# Designing a minibinder for a thioredoxin-like fold

The surface to cover is an exposed strand, the loops at either end of it, and a neighboring helix. It belongs to a thioredoxin-like fold domain-containing protein from the Terrabacteria group.

Target sequence: MSKIRVEAFVSIPPCSGGVAVKRLLKEIEAEYGDKVEIVYHTGPDDPAWEQYAITNAPGMVIGDLVKIVGLAPSKESLVGALREAGLE

Our starting minibinder, 75 residues long: QTLLELIRRRPFAALQYERARRNRAEPVGFVDIDGDEYLVLAFEEGDYVIYLIFILSKDPDAPRLRVIEIAFPLR

The two are predicted to dock like this:
């Protein structure tokens, strides 16, 4: 089983939404670390912002199926997105 | 078969649809563009307006449901 890819978009310095995303993803990594791959995009030169059409931080893209922009999701919602992307 | 039936079968999509209904979401649009179906819902939750966009790609070999959530602050 390949890892589920999570792209996270957080400004530097992070707003409160960016802080919430980082905290949430630390919990996910602790619980599912060998099943998820978390990639952070913070620099303005990172082409991923345009590639994934992330207009503002925070942003998240899960498994090419779910995109969330503007605020951090609930943990329940994020786990649902991971399950939809293949997490058992 | 319908977009709504598929939404209810997906863990994330179902959660967002029920969240929208609990917040008395109003449909903003329902369109079919070149075989892809789009449903857009909007609602207020806390200090945000939330737009949910459900996209069913009707590739006959691999139909896919995608969900996009965009939050805008109210103030």
């Amino acid at each position: 089983m390949s890892k589920i890819r999570v792209e996270a978009f957080v400004s530097i310095p992070p707003c409160s939404g960016g802080v919430a995303v980082k905290r949430l993803l630390k919990e996910i990594e602790a619980e599912y670390g060998d099943k998820v791959e978390i990639v952070y995009h913070t620099g303005p030169d990172d082409p991923a912002w345009e590639q994934y059409a992330i207009t503002n931080a925070p942003g998240m893209v899960i498994g090419d199926l779910v995109k969330i922009v503007g605020l951090a999701p609930s943990k329940e919602s994020l786990v649902g997105a991971l399950r939809e992307a293949g997490l058992e | 078969q319908t977009l709504l039936e598929l939404i209810r079968r997906r863990p994330f999509a179902a959660l967002q649809y029920e969240r929208a209904r609990r917040n008395r979401a109003e449909p903003v649009g329902f369109v079919d563009i070149d075989g892809d179906e789009y449903l857009v819902l909007a609602f207020e939750e806390g200090d945000y307006v939330i737009y949910l966009i459900f996209i069913l790609s009707k590739d006959p070999d691999a139909p896919r449901l995608r969900v996009i959530e965009i939050a805008f602050p109210l103030r």

Structures and outcomes here are all model predictions, so experiments might tell a different story.

The binder's fourth strand pairs with target L65, K67 and V69, while its second helix lies against the target helix carrying S77 and E84. Each step mutates the template, our best design so far. Residues are the binder's unless identified as the target's.

## 1. A13R and R66W

A13 grazes target E84, and R66 rests on target L65. If A13R and R66W were the only differences from the template, would binding stay the same? No, it is predicted to fall sharply. No reliable complex emerges, perhaps because one of the bulkier side chains lacks room.

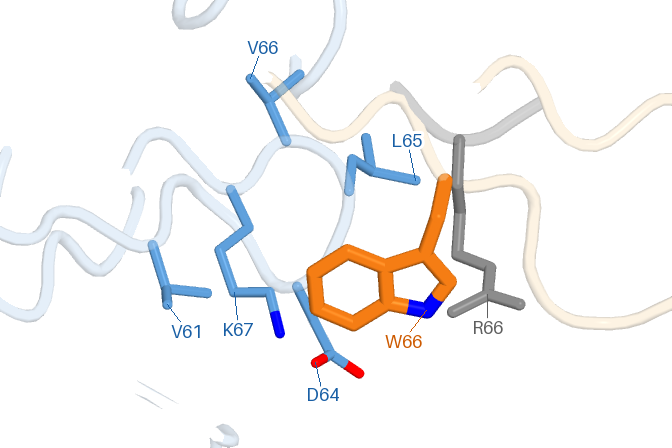
R66W beside target D64, L65 and K67, with the old side chain gray, the new one orange and target residues blue. Only one of the repeated predictions is pictured each time, with dashes for its possible hydrogen bonds; the text goes by what most predictions agree on, which may be fewer bonds.

## 2. F12L and Q16M

F12 nestles among target V66, I68, S77 and A81, while Q16 hydrogen-bonds to target S77. Do F12L and Q16M make the binder less effective? Yes, far less, the prediction says. The binder finds no convincing placement. Leucine may underfill the hollow, and methionine cannot reproduce the amide's hydrogen bonding.

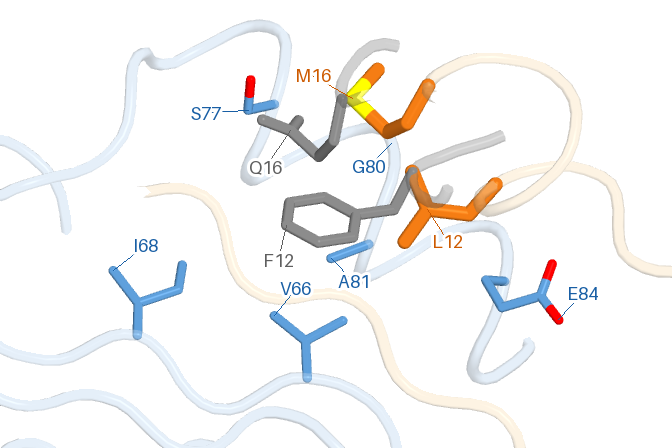
F12L and Q16M near target V66, I68, S77 and A81.

## 3. R10I and Y48F

R10, in a loop, leans on target E84, and Y48, in the third strand, on target L71. Say we introduce R10I and Y48F: gain, loss or no real change? A large predicted loss. Both remove polar groups, but without a trustworthy structure we cannot say which matters.

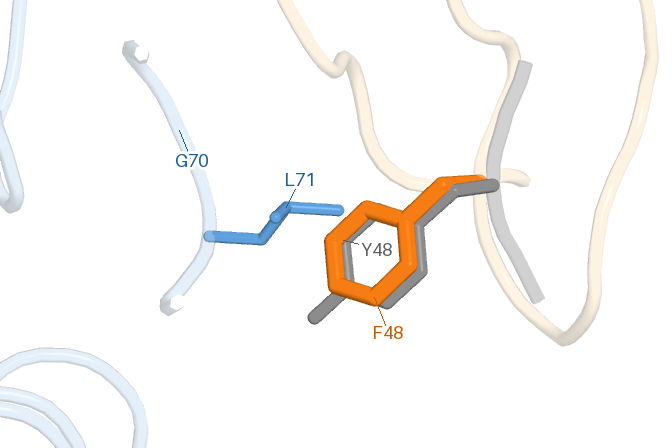
Y48F next to target G70 and L71.

## 4. R10N and A71S

R10 touches target E84, while A71 pairs with target V69 and fits against target G70 and L71. Any benefit from R10N and A71S? None; the pair is a severe predicted liability. The bound arrangement becomes uncertain, leaving no contacts to explain why.

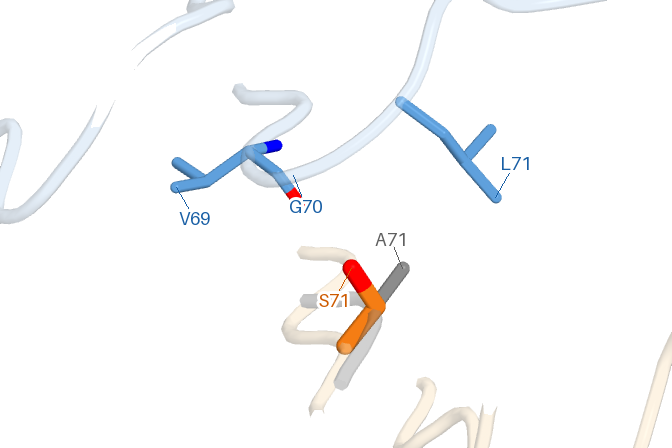
A71S, overlaid on the earlier design's pose, with target V69, G70 and L71.

## 5. G29S and E69R

G29, in the first strand, has no lasting target contact. E69 pairs through its backbone with target K67 and V69 and touches target I68. With only G29S and E69R changed, would binding stay the same? No, it is predicted to increase, and this becomes the template.

R69 keeps the pairing and hydrogen-bonds to the backbone of target L71 and A72. F12 adds packing against target G80 and E84, and I70 against target V69. Arginine's long reach toward the loop's carbonyls may help, though S29, still outside the interface, could contribute indirectly.

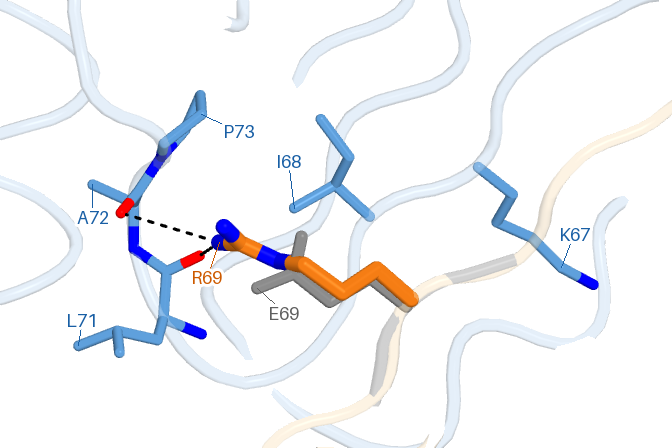
E69R with target K67, I68, L71 and A72.

## 6. P11W and V67W

P11 sits against target G80, R83 and E84, and V67 pairs with target L65 and K67. Do P11W and V67W weaken the binder? Yes, predicted binding drops steeply. No dependable complex forms, suggesting that at least one site cannot house tryptophan.

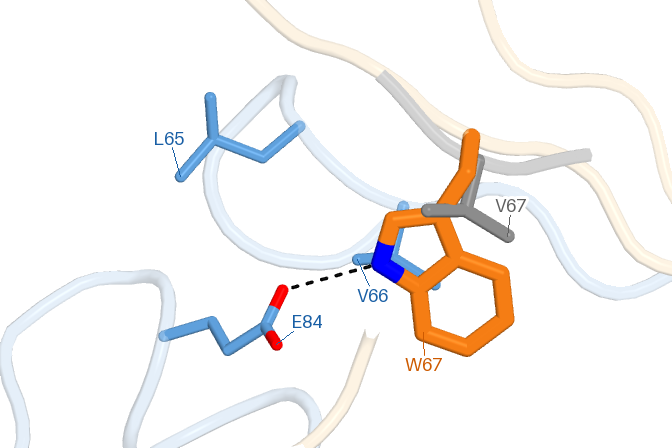
V67W near target L65, V66 and E84.

## 7. Q16L and L65Y

Q16 hydrogen-bonds to target S77, and the binder's L65 brushes the target's L65. Suppose we make Q16L and L65Y: gain, loss or neither? A large computed loss. L16 holds no steady contact, Y65 only skims target L65 and E84, and R69 releases target A72. Leucine's inability to bond to the serine is a plausible cause.

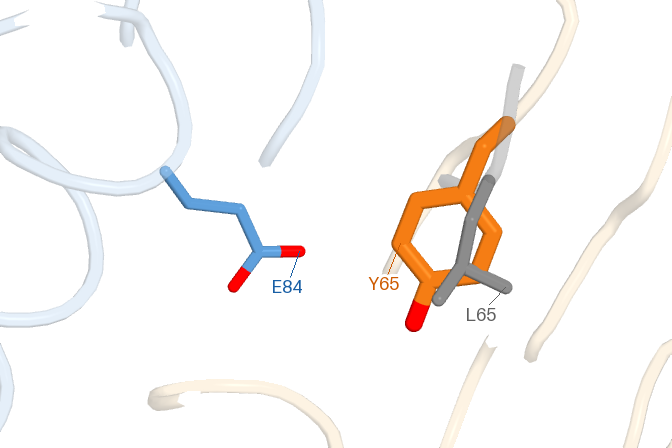
L65Y and target E84.

## 8. V67E and I70N

V67 pairs with the target strand, and I70 rests on target V69. Is anything gained from V67E and I70N? No, they are a serious liability in the model. The binder's position is unresolved. Trading two greasy, strand-favoring residues for polar ones probably unsettles the pairing.

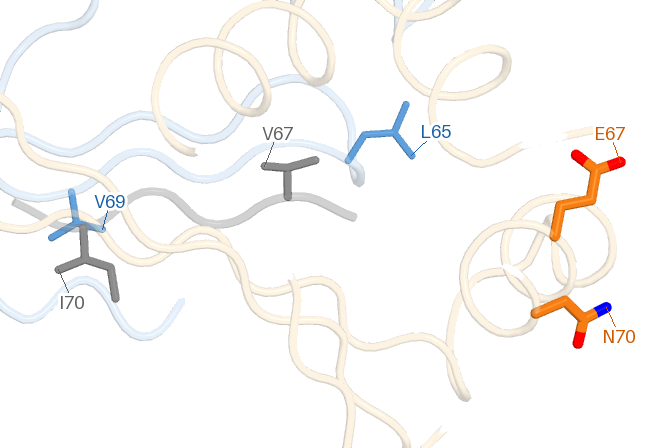
V67E and I70N, overlaid on the earlier design's pose, with target L65 and V69.

## 9. L15M and R19Y

On the second helix, L15 touches target E76 and S77, while R19 just reaches that serine. If only L15M and R19Y differed, would binding hold steady? Yes, it is predicted to be about the same, so we keep the template. M15 preserves leucine's contacts, while Y19 makes no lasting ones. Methionine seems an adequate substitute, despite some shifted contacts elsewhere.

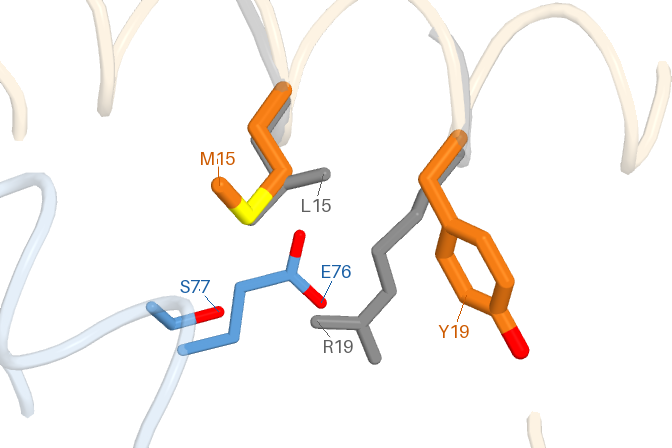
L15M and R19Y beside target E76 and S77.

## 10. L15M and V67I

L15 lies on target E76 and S77, and V67 pairs with target L65 and K67. Do L15M and V67I make the binder less effective? Yes, predicted binding declines. Both keep those contacts, and R69 loses target A72, as it did in step 9. Since L15M was tolerated there, suspicion falls on isoleucine's extra bulk, though the contacts show no clear cause.

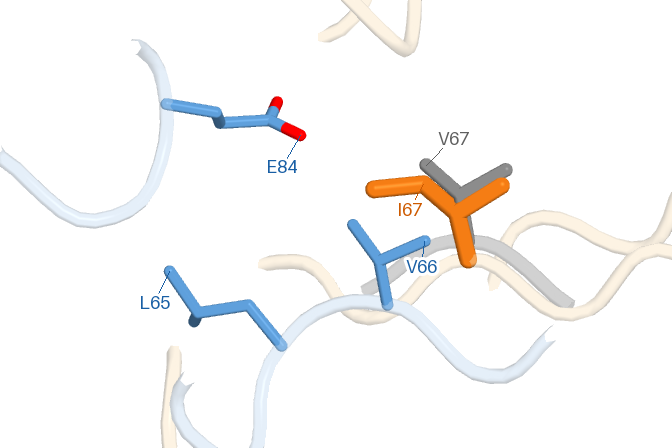
V67I near target L65, V66 and E84.

## 11. F12M and I68Y

F12 fills the hollow between the target's strand and helix, and the binder's I68 lies along target K67. Say we build in F12M and I68Y: gain, loss or little change? A heavy predicted loss. No credible complex remains. Flexible methionine may replace the ring poorly, or tyrosine may crowd the lysine.

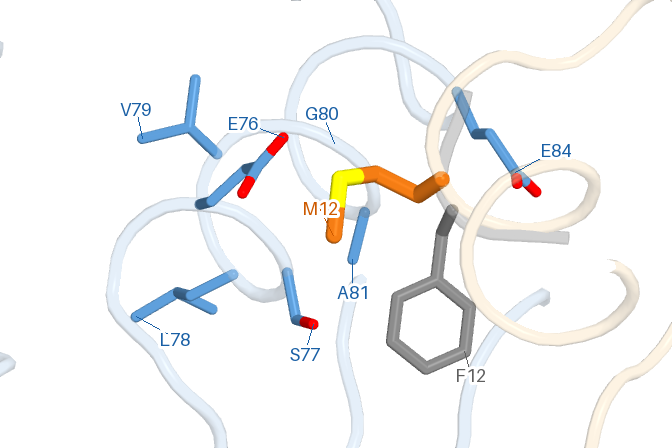
F12M, overlaid on the earlier design's pose, with target S77, G80, A81 and E84.

## 12. Q16D and I70M

Q16 bonds to target S77, and I70 touches target V69. Any benefit from Q16D and I70M? None; the model finds them very costly and cannot place the binder reliably. Aspartate may be too short for the serine and unwelcome near the target's glutamates, while methionine gives up strand-favoring branching.

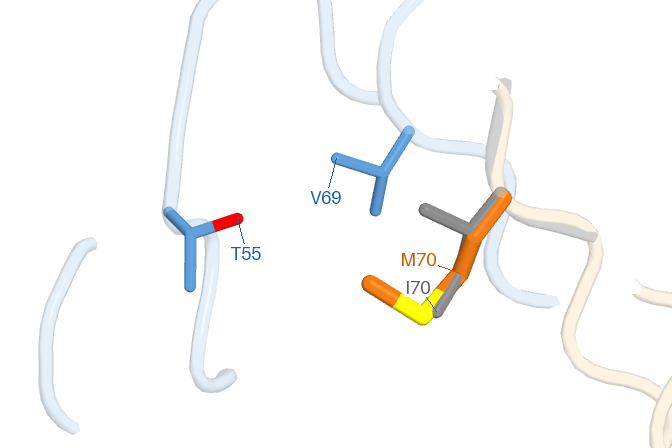
I70M with target T55 and V69.

## 13. V67W and R69F

V67 and R69 both pair with the target strand, and R69 also bonds to the loop beyond. Would V67W and R69F leave binding unchanged? No, it is expected to fall greatly. The docking becomes doubtful. Phenylalanine's ring cannot make arginine's hydrogen bonds, and a second setback involving W67 suggests crowding.

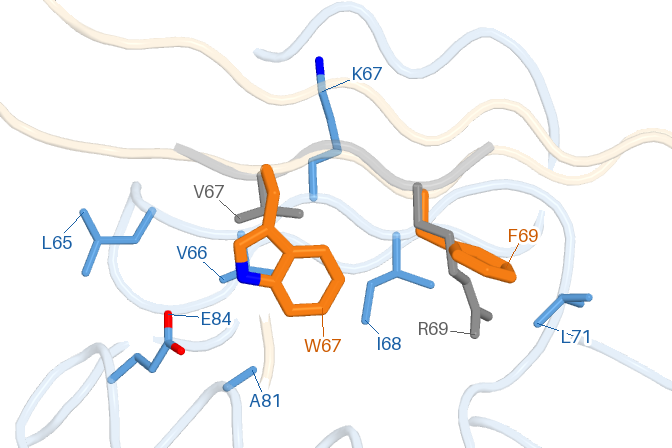
R69F and V67W among target L65, K67, I68, L71 and E84.

## 14. R69H and A71S

R69 reaches the backbone of target L71 and A72, and A71 lies against target G70 and L71. Do R69H and A71S impair binding? Yes, it is predicted to weaken. H69 keeps the strand pairing but touches target I68 in place of the loop. S71 adds hydrogen bonds to the backbone of target V69 and L71 but leaves target G70. The new bonds apparently fail to repay the losses.

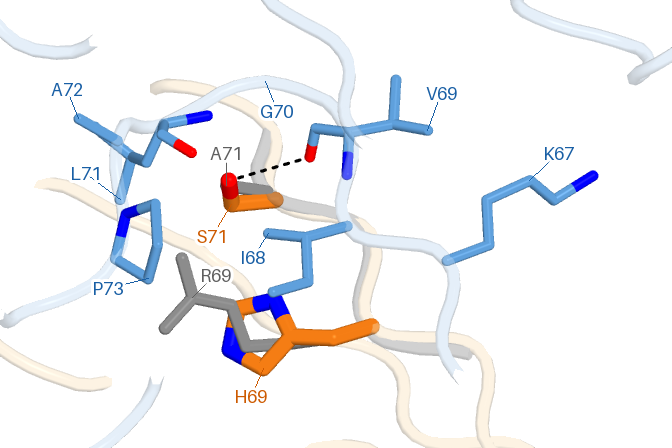
R69H and A71S along target I68, V69, G70, L71 and A72.

## 15. P11I and V67A

P11 meets target G80, R83 and E84, and V67 pairs with the target strand. Suppose we try P11I and V67A: gain, loss or neither? A large predicted loss, with no settled binding geometry. Proline may shape the start of its helix, and alanine favors strands less than valine does.

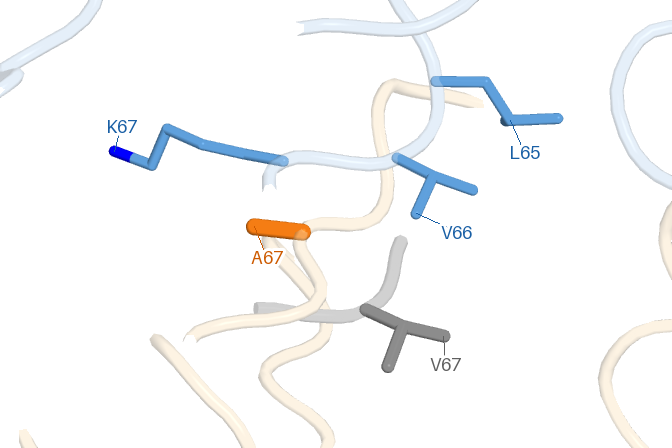
V67A beside target L65, V66 and K67.

## 16. L15A and Y48M

L15 covers target E76 and S77, and Y48 covers target L71. Do L15A and Y48M bring any benefit? No, they are a predicted liability. A15 loses steady contact, M48 only grazes target G70 and L71, and P11, R69 and A71 also shed contacts. The smaller side chains probably leave the interface's edges loosely packed.

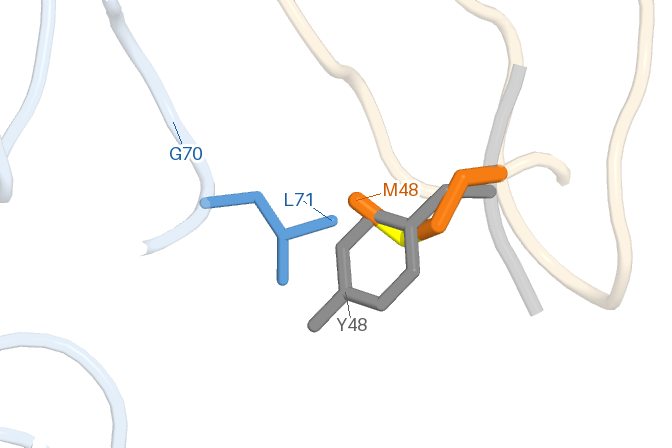
Y48M next to target G70 and L71.

## 17. F12M and R69Y

F12 bridges the target's strand and helix, and R69 bonds to its loop. With F12M and R69Y as the only changes, would binding be the same? No, the computed decrease is large.

M12 retains target G80 and E84 but loses target V66, I68, S77 and A81. Y69 trades the loop bonds for contact with target I68, and P11 and L15 loosen. R10 gains a salt bridge to target E84, seemingly too little to compensate.

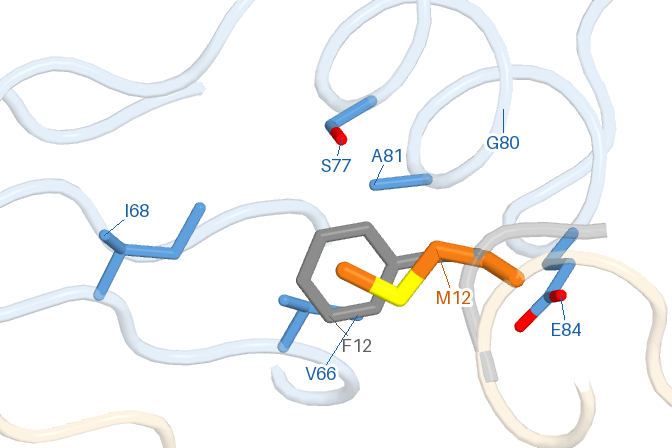
F12M with target V66, I68, G80 and E84.

## 18. R10G and Y51Q

R10 leans on target E84, while Y51, in the third strand, has no regular target contact. Do R10G and Y51Q make the binder less effective? No, more effective by prediction, and this becomes the template.

G10 scarcely meets target E84 and Q51 stays outside the interface, so contacts do not explain the gain. Glycine might permit a loop shape that isoleucine and asparagine did not, or Q51 might act through the fold.

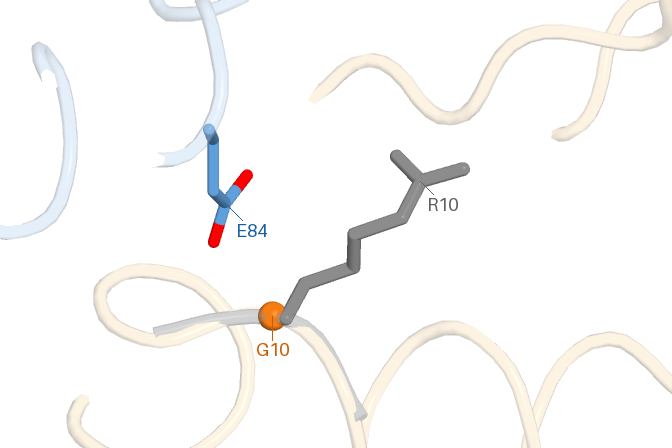
R10G near target E84.

## 19. F12Y and R69E

F12 occupies the hollow, and R69 bonds to the backbone of target L71. Say we engineer F12Y and R69E: gain, loss or no real change? No real change is predicted, and the template stays.

Y12 keeps the hollow but loses target E84. E69 swaps the loop bond for contact with target I68, and I70 leaves target V69. Either arginine is dispensable here, or tyrosine offsets its removal.

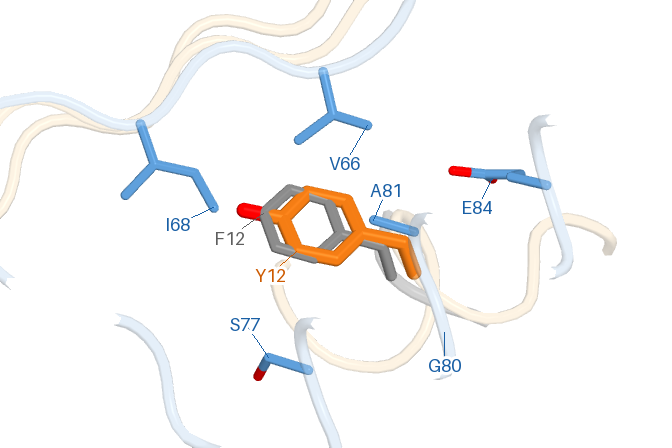
F12Y among target V66, I68, S77, G80 and A81.

## What this target wants

The best design comes from step 18 and carries R10G, G29S, Y51Q and E69R. It is predicted to bind far better than the start, with a confidently modelled interface.

Final sequence: QTLLELIRRGPFAALQYERARRNRAEPVSFVDIDGDEYLVLAFEEGDYVIQLIFILSKDPDAPRLRVIRIAFPLR

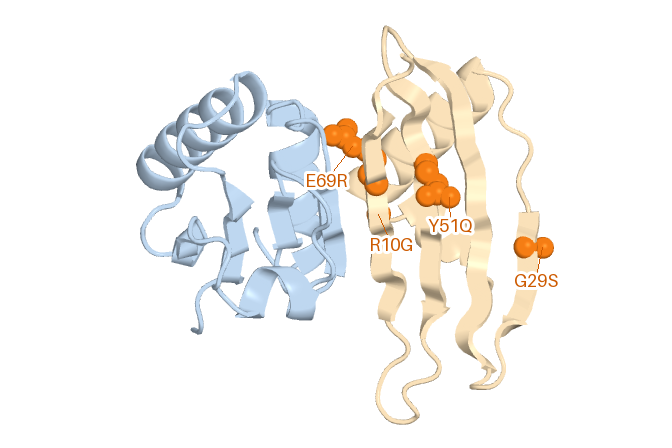
The final complex, with the target pale blue, the binder pale orange and side chains that differ from the start as orange spheres.

The predictions favor a binder strand whose positions 67, 69 and 71 pair with target L65, K67 and V69. They prefer valine at 67, isoleucines at 68 and 70, and alanine at 71. Arginine at 69 reaches the target's loop, although glutamate does about as well alongside Y12.

On the helix, they favor an aromatic ring at 12 between the target's strand and helix, proline at 11, leucine or methionine at 15, and glutamine at 16 for target S77. Y48 covers target L71, and glycine appears to suit loop position 10.

Because the mutations came in pairs, these individual preferences are inferences. With that caution, the predictions argue against removing the ring at 12, replacing Q16 or V67, putting rings at 69, or trimming the side chains at the interface's edges.